# Swapping nanobody residues against an anti-sigma factor antagonist

The target is an anti-sigma factor antagonist from Cyanobacteriota.

Target sequence: MMSTQEFQLILLQPPERLDENGGSALETQLARLLPQKQALWVIDLAQVDFMDSAGLVSLVSGLKSARQIGCRLVLCNVQASVRLVLELTQLDSVFEIFDSL

Starting nanobody, numbered sequentially: QVQLQESGGGLEQPGGSLRLSCATSGVTDNINKLGWYRQAPGKQRELVATFNSGGTTNYADFVEGRFTISRDNAKNTVYLQMNGLRPEDTAVYYCHAEERTSSDSWGIIYWGQGTQVTVSS

In silico complex, binder last:
């Protein structure tokens, strides 16, 4: 839950799979949004039930890109299968993860 | 890129009126919904009024004809005229845009910073 915001919130809702194709699509959308400074980027993973190493690399690349322009990137609605991948790679401590927006 | 900035909120008495403004920039043909949501303390954001693709409007049932959404394309501004204000209309009002990407399964949602509307008794 967020109160009155100091900046614009941008929510991305990737579909079913963060694999090579899904990850590439995510990178494409994030690259389009890069010039939008002072935004909170939220990746809503509610529909995502699968993630492999290619998808994970794309998420990390997105986080790096957001940090380079001074934006926060957060994850929400992380399903158990995806949560496990993040935990096994120790990236659950790197990403800001919320149960819901 | 899409940016949304709300203004026009304030304190009003029951039965009073306010007009909210949302200055828009970067709105392209990909934006298929544009309008207003609100969030009262401790509640989820709920739709108030939107323009949909094709130019049709959609209002939440609680509006009951009291609010009117409009826009001025020359000024890149969307308005919400709020008449007959009630204490239950007290909330932060957010300008809201939805973008459809080239993939029909992708959604991008933009929210402005919000403007406070308070209706006292």
């Amino acid at each position: 839950m967020m109160s009155t915001q100091e900046f614009q919130l941008i929510l991305l809702q990737p579909p079913e799979r963060l694999d090579e194709n899904g990850g590439s699509a995510l990178e494409t959308q994030l690259a389009r949004l890069l010039p939008q400074k002072q935004a909170l980027w939220v990746i809503d993973l509610a529909q995502v039930d699968f993630m492999d190493s290619a998808g994970l690399v794309s998420l990390v690349s997105g986080l790096k890109s957001a940090r380079q322009i001074g934006c926060r990137l957060v994850l929400c609605n992380v399903q158990a299968s995806v949560r496990l991948v993040l935990e096994l790679t120790q990236l659950d401590s790197v990403f800001e993860i919320f149960d819901s927006l | 890129q899409v940016q949304l900035q709300e203004s026009g909120g304030g304190l009003e008495q029951p039965g009073g009126s306010l007009r909210l403004s949302c200055a828009t920039s970067g709105v392209t043909d990909n934006i298929n919904k544009l309008g207003w949501y609100r969030q009262a303390p401790g509640k989820q954001r709920e739709l108030v009024a939107t323009f949909n693709s094709g130019g049709t409007t959609n209002y939440a049932d609680f509006v009951e004809g009291r609010f009117t959404i409009s826009r001025d394309n020359a000024k890149n501004t969307v308005y919400l005229q709020m008449n007959g204000l009630r204490p239950e209309d007290t909330a932060v009002y957010y300008c809201h845009a939805e973008e459809r990407t080239s993939s029909d399964s992708w959604g991008i949602i933009y929210w402005g910073q919000g403007t406070q509307v308070t209706v006292s008794s």

All structures and binding outcomes here are computer predictions, not measurements.

## S105R/I108V

Q: In the binder's CDR3 loop, Ser105 grazes target Gln13 and Pro15, while Ile108 grazes target Ile10, Leu11, Gln29 and Arg32. Would binding be better or worse after S105R/I108V?

A: Neither, it should be similar, so the starting design remains the parent. Arg105 brushes target Pro15 and Glu16, and Val108 settles against Leu12 and Leu33, apparently without net benefit.

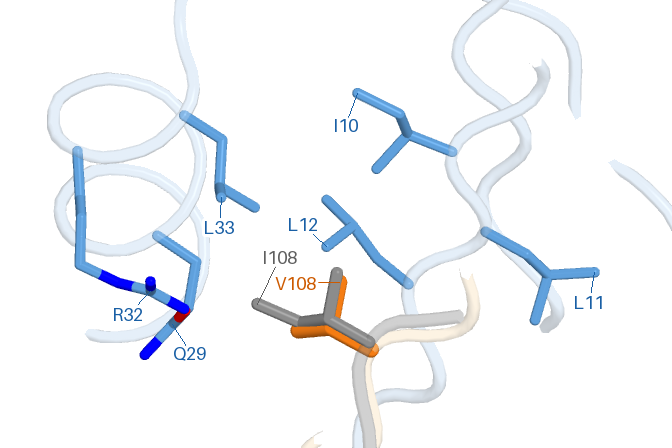
I108V, with the old side chain gray, the new one orange and target residues, including Leu12 and Leu33, blue. These views use one predicted model apiece and draw its polar contacts as dashes; the discussion ignores those that don't recur across predictions.

## Y110G

Q: Binder Tyr110, in CDR3, rests against target Gln8, Ile10 and Leu33. Is Y110G an upgrade?

A: No, a large predicted downgrade. No reliable complex emerges, probably because glycine leaves this largely hydrophobic patch uncovered.

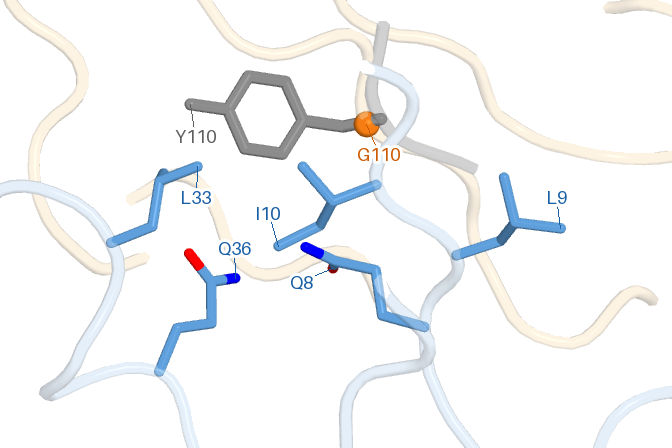
Y110G overlaid on the parent's pose, near target Gln8, Ile10 and Leu33.

## S105L/Y110N

Q: Does S105L/Y110N, replacing the binder's lightly engaged serine and well-packed tyrosine, favour or disfavour binding?

A: It strongly disfavours predicted binding, leaving the binder's placement uncertain. Polar asparagine plausibly suits target Ile10 poorly, though the swaps cannot be separated.

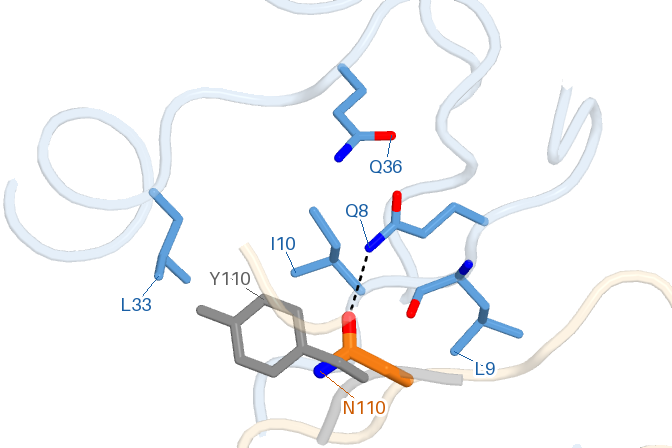
Y110N beside target Gln8, Ile10 and Leu33.

## Y110S

Q: Y110S keeps a hydroxyl but removes the ring covering target Ile10 and Leu33. Would binding be better or worse?

A: Far worse, by prediction, with no dependable pose. A hydroxyl seems no substitute for nonpolar bulk.

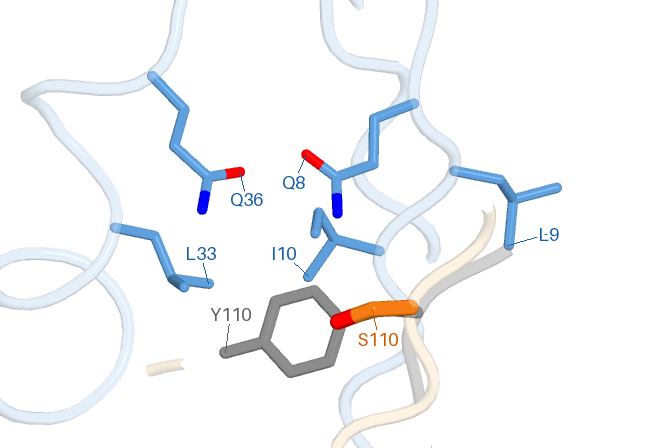
Y110S beside target Gln8, Ile10 and Leu33.

## S105D

Q: Binder Ser105 skims target Gln13 and Pro15. Is S105D an upgrade?

A: No, more of a predicted sidegrade, and it is not kept. Asp105 makes no lasting contact, so its charge probably matters little.

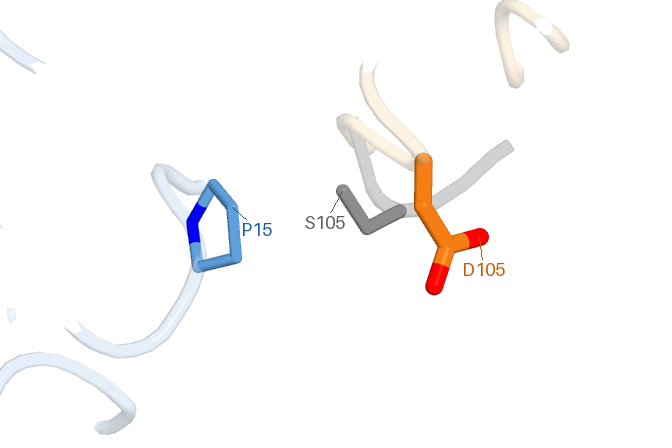
S105D near target Pro15.

## T101A

Q: Binder Thr101, in CDR3, lightly touches target Gln29 and Arg32. Does T101A favour or disfavour binding?

A: It favours predicted binding, and this mutant becomes the parent. Ala101 has no persistent target contact, and binder Gly107 loses its backbone hydrogen bond to target Gln13. The contacts do not explain the gain.

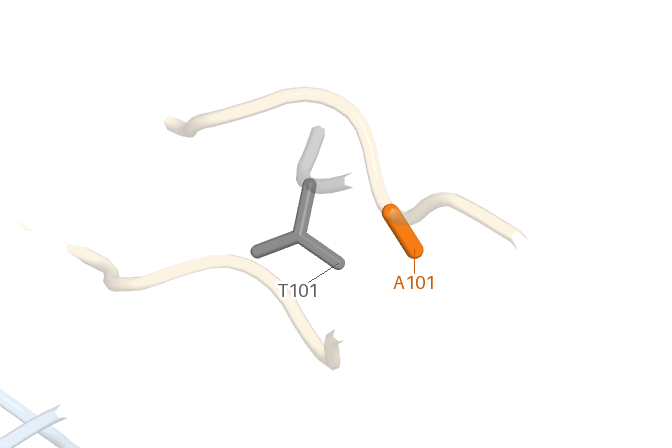
T101A, with the old binder overlaid on the new pose.

## I109V/Y110R

Q: In CDR3, Ile109 pairs backbones with target Leu11 and packs against it, while Tyr110 covers target Ile10. Would binding be better or worse after I109V/Y110R?

A: Far worse, in the prediction, and no convincing pose forms. Placing charge on a hydrophobic patch is a likely cause, but the smaller valine may contribute.

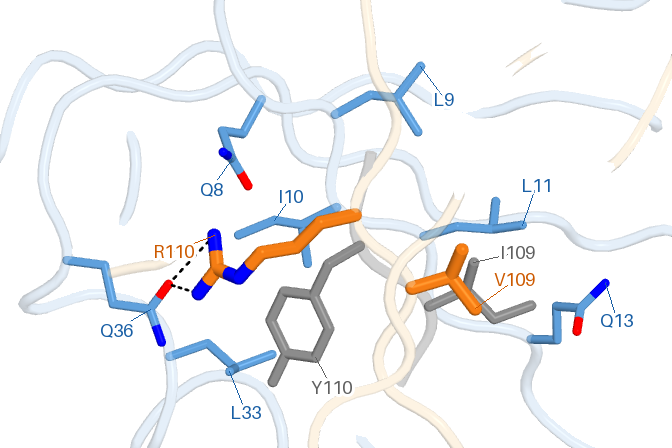
I109V/Y110R near target Ile10, Leu11 and Leu33.

## Y110I

Q: The parent's Tyr110 leans on target Ile10. Is Y110I an upgrade?

A: No, a computed sidegrade, so the parent stays. Ile110 still covers target Ile10, and binder Val2 now meets target Leu33 but loses a hydrogen bond to Gln36. An aliphatic side chain can apparently replace the ring.

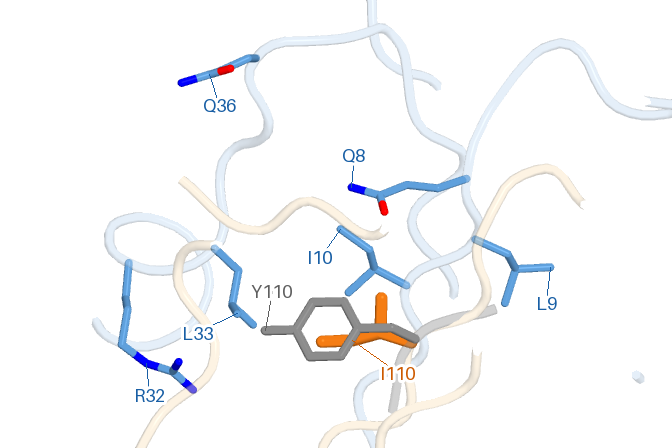
Y110I beside target Ile10 and Leu33.

## E99Q

Q: Binder Glu99, in CDR3, forms a salt bridge with Arg32 on the target's helix. Does E99Q favour or disfavour binding?

A: It disfavours modelled binding. Gln99 only grazes target Arg32. Glutamine is similar in size but neutral, so the lost charge pairing probably outweighs new contacts at target Gln29.

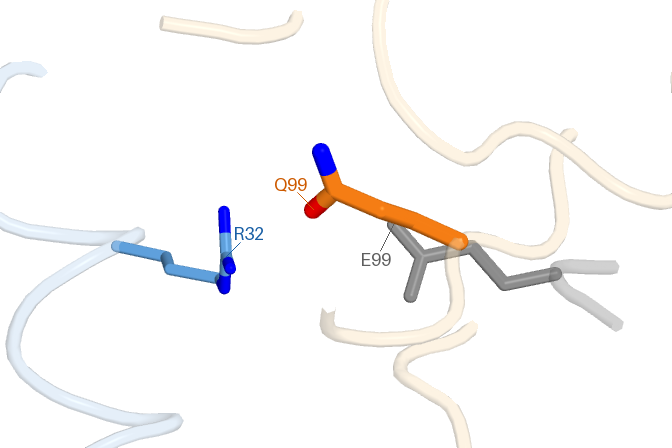
E99Q beside target Arg32.

## W106E

Q: Binder Trp106, in CDR3, lies between target Gln13, Pro14 and Pro15 and helix residues Ala25, Leu26 and Gln29. Would binding be better or worse after W106E?

A: Much worse, as modelled, with no trustworthy pose. Burying a carboxylate in this mostly nonpolar pocket is probably costly.

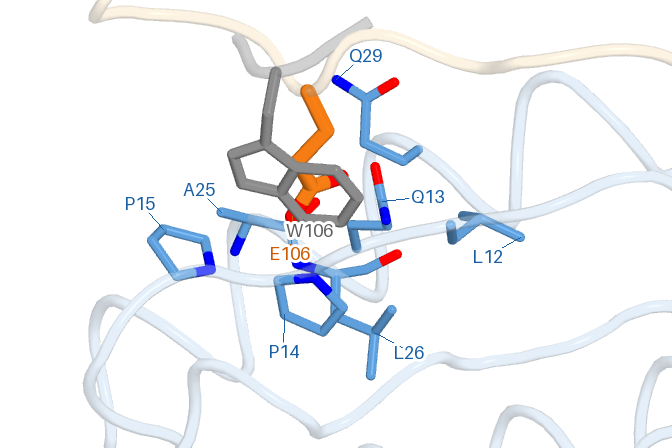
W106E overlaid on the parent's pose, near target Pro14, Ala25 and Leu26.

## W106I

Q: Is W106I, replacing that same pocket-filling tryptophan, an upgrade?

A: No, a predicted sidegrade, and the parent stands. Ile106 trades target Pro15 for Leu12, and binder Gly107 regains its bond to target Gln13. A smaller hydrophobic residue seems sufficient.

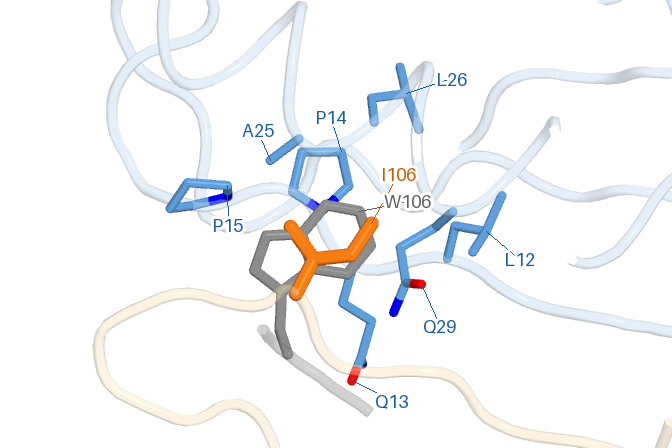
W106I among target Leu12, Pro14, Ala25 and Leu26.

## S105G/Y110I

Q: In this parent, Ser105 brushes target Gln29 and Tyr110 covers target Ile10. Does S105G/Y110I favour or disfavour binding?

A: It favours predicted binding, and both swaps join T101A in the parent. The pose shifts: Gly105 skims target Gln13 and Pro15, and Ile110 meets target Gln8 and Ile10. Binder Val2 and Gly107 gain backbone bonds to target Leu34 and Gln13, respectively. Since Y110I alone is neutral, glycine's flexibility may help, independently or together with isoleucine.

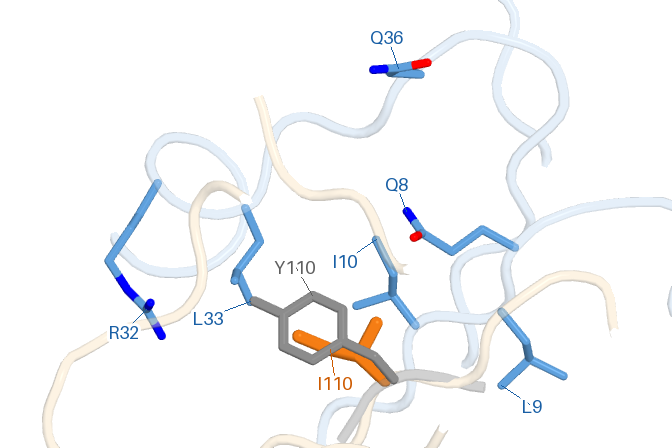
Y110I near target Gln8, Ile10 and Leu33.

## I110F

Q: Binder Ile110 sits against target Gln8 and Ile10. Would binding be better or worse after I110F?

A: Worse, the prediction suggests. Phe110 contacts target Ile10 and Leu33, while binder Val2 loses its hold on target Leu33 and Leu34. The ring may compete with Val2 for space.

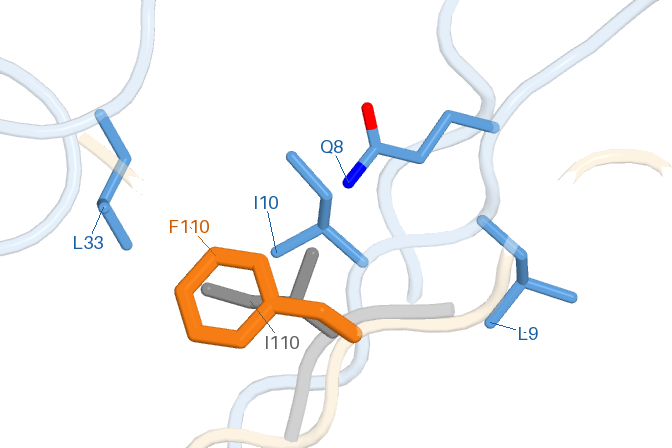
I110F beside target Ile10 and Leu33.

## I108T

Q: Binder Ile108 now nestles against target Leu12 and Leu33. Is I108T an upgrade?

A: No, a large computed downgrade. Thr108 makes only glancing contacts, and the backbone bonds to target Leu34 and Gln13 disappear. A hydroxyl probably fits poorly between the leucines.

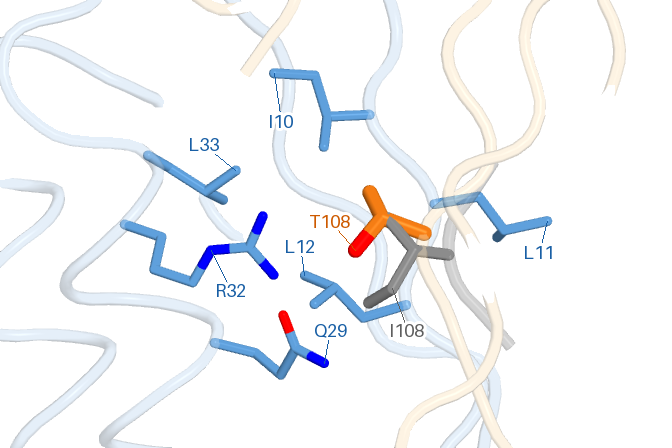
I108T near target Leu12 and Leu33.

## G107D

Q: Binder Gly107, in CDR3, pairs backbones with target Gln13. Does G107D favour or disfavour binding?

A: It strongly disfavours predicted binding. Asp107 loses that bond and merely skims target Leu11, Leu12 and Gln13. Its size or charge may prevent close approach to the strand.

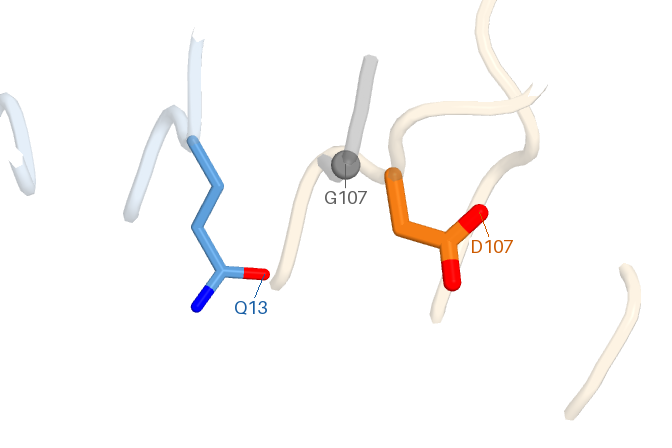
G107D beside target Gln13.

## I109W

Q: Binder Ile109 holds target Leu11 through backbone bonding and packing. Would binding be better or worse after I109W?

A: Neither, it is expected to be similar, and the parent stays. Trp109 keeps both interactions and also reaches target Gln13. Backbone pairing may matter more here than added bulk.

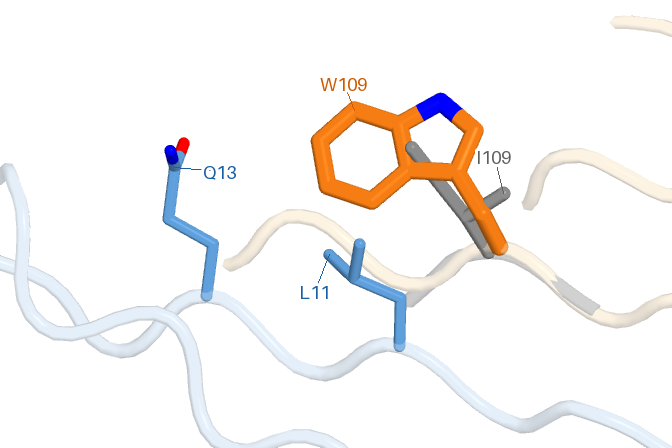
I109W beside target Leu11 and Gln13.

## G107S/I108V

Q: Binder Gly107 bonds to target Gln13, and Ile108 contacts target Leu12 and Leu33. Is G107S/I108V an upgrade?

A: No, a modelled sidegrade, which is not carried forward. Ser107 keeps the backbone pairing and adds a hydrogen bond to target Gln13, while Val108 retains only Leu33. Gain and loss may cancel, or both may be minor.

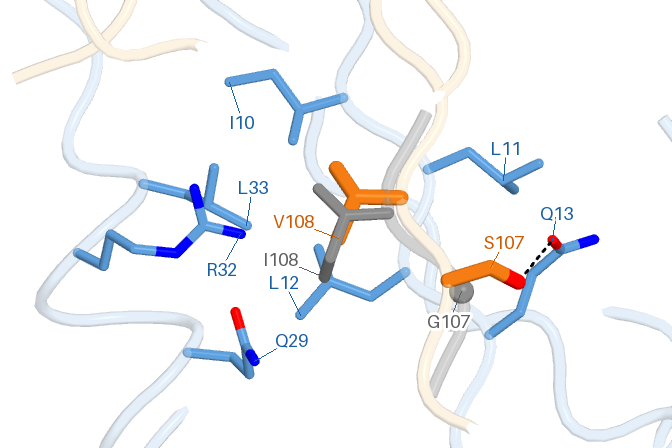
G107S/I108V near target Leu12, Gln13 and Leu33.

## G105R

Q: Binder Gly105 lightly touches target Gln13 and Pro15. Does G105R favour or disfavour binding?

A: It disfavours predicted binding, despite a new salt bridge to target Glu16. The contacts do not explain this, though the loop may benefit from glycine's backbone freedom.

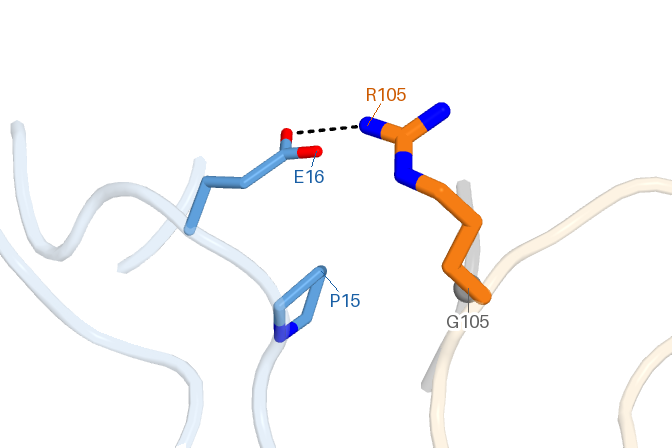
G105R near target Pro15 and Glu16.

## W106I on the T101A/S105G/Y110I parent

Q: Binder Trp106 now touches target Leu12, Pro14, Pro15, Ala25, Leu26 and Gln29. Would binding be better or worse after W106I?

A: Better, by prediction, and this mutant becomes the parent. Ile106 keeps target Leu12, Pro14, Ala25 and Leu26, and binder Asp104 gains packing against target Ala25. The same swap is neutral on the earlier parent, so the shifted pose may better suit a compact side chain.

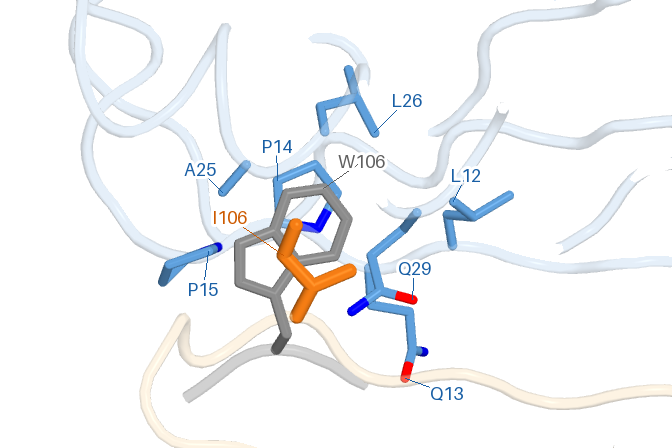
W106I among target Leu12, Pro14, Ala25 and Leu26.

## T101A/S105G/W106I/Y110I

This combination is the best overall, with a confidently modelled interface and far better predicted binding than the start.

Final sequence: QVQLQESGGGLEQPGGSLRLSCATSGVTDNINKLGWYRQAPGKQRELVATFNSGGTTNYADFVEGRFTISRDNAKNTVYLQMNGLRPEDTAVYYCHAEERASSDGIGIIIWGQGTQVTVSS

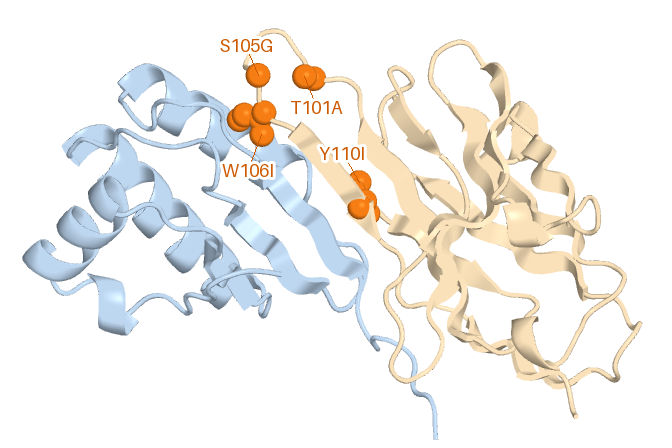
The final complex, with the target pale blue, the binder pale orange and the swapped side chains as orange spheres.

The predictions favour a binder that runs along the target's strand, with binder Gly107, Ile109 and Trp111 pairing backbones with target Gln13, Leu11 and Leu9, respectively. Framework Val2 adds contacts around target Leu33 and Leu34, though no mutant tests it directly.

Hydrophobic side chains at binder positions 106, 108 and 110 appear to carry the packing, and isoleucine suits all three. Position 99 prefers glutamate opposite target Arg32. Small residues fit the rest of the loop: alanine at 101, glycine at 105, and glycine or perhaps serine at 107. Position 109 accepts isoleucine or tryptophan.

The predictions argue against acidic residues at 106 or 107, threonine at 108, and tiny or strongly polar residues at 110. Phenylalanine at 110 and arginine at 105 fall short of isoleucine and glycine there, so a new contact alone is not enough reason to keep a swap.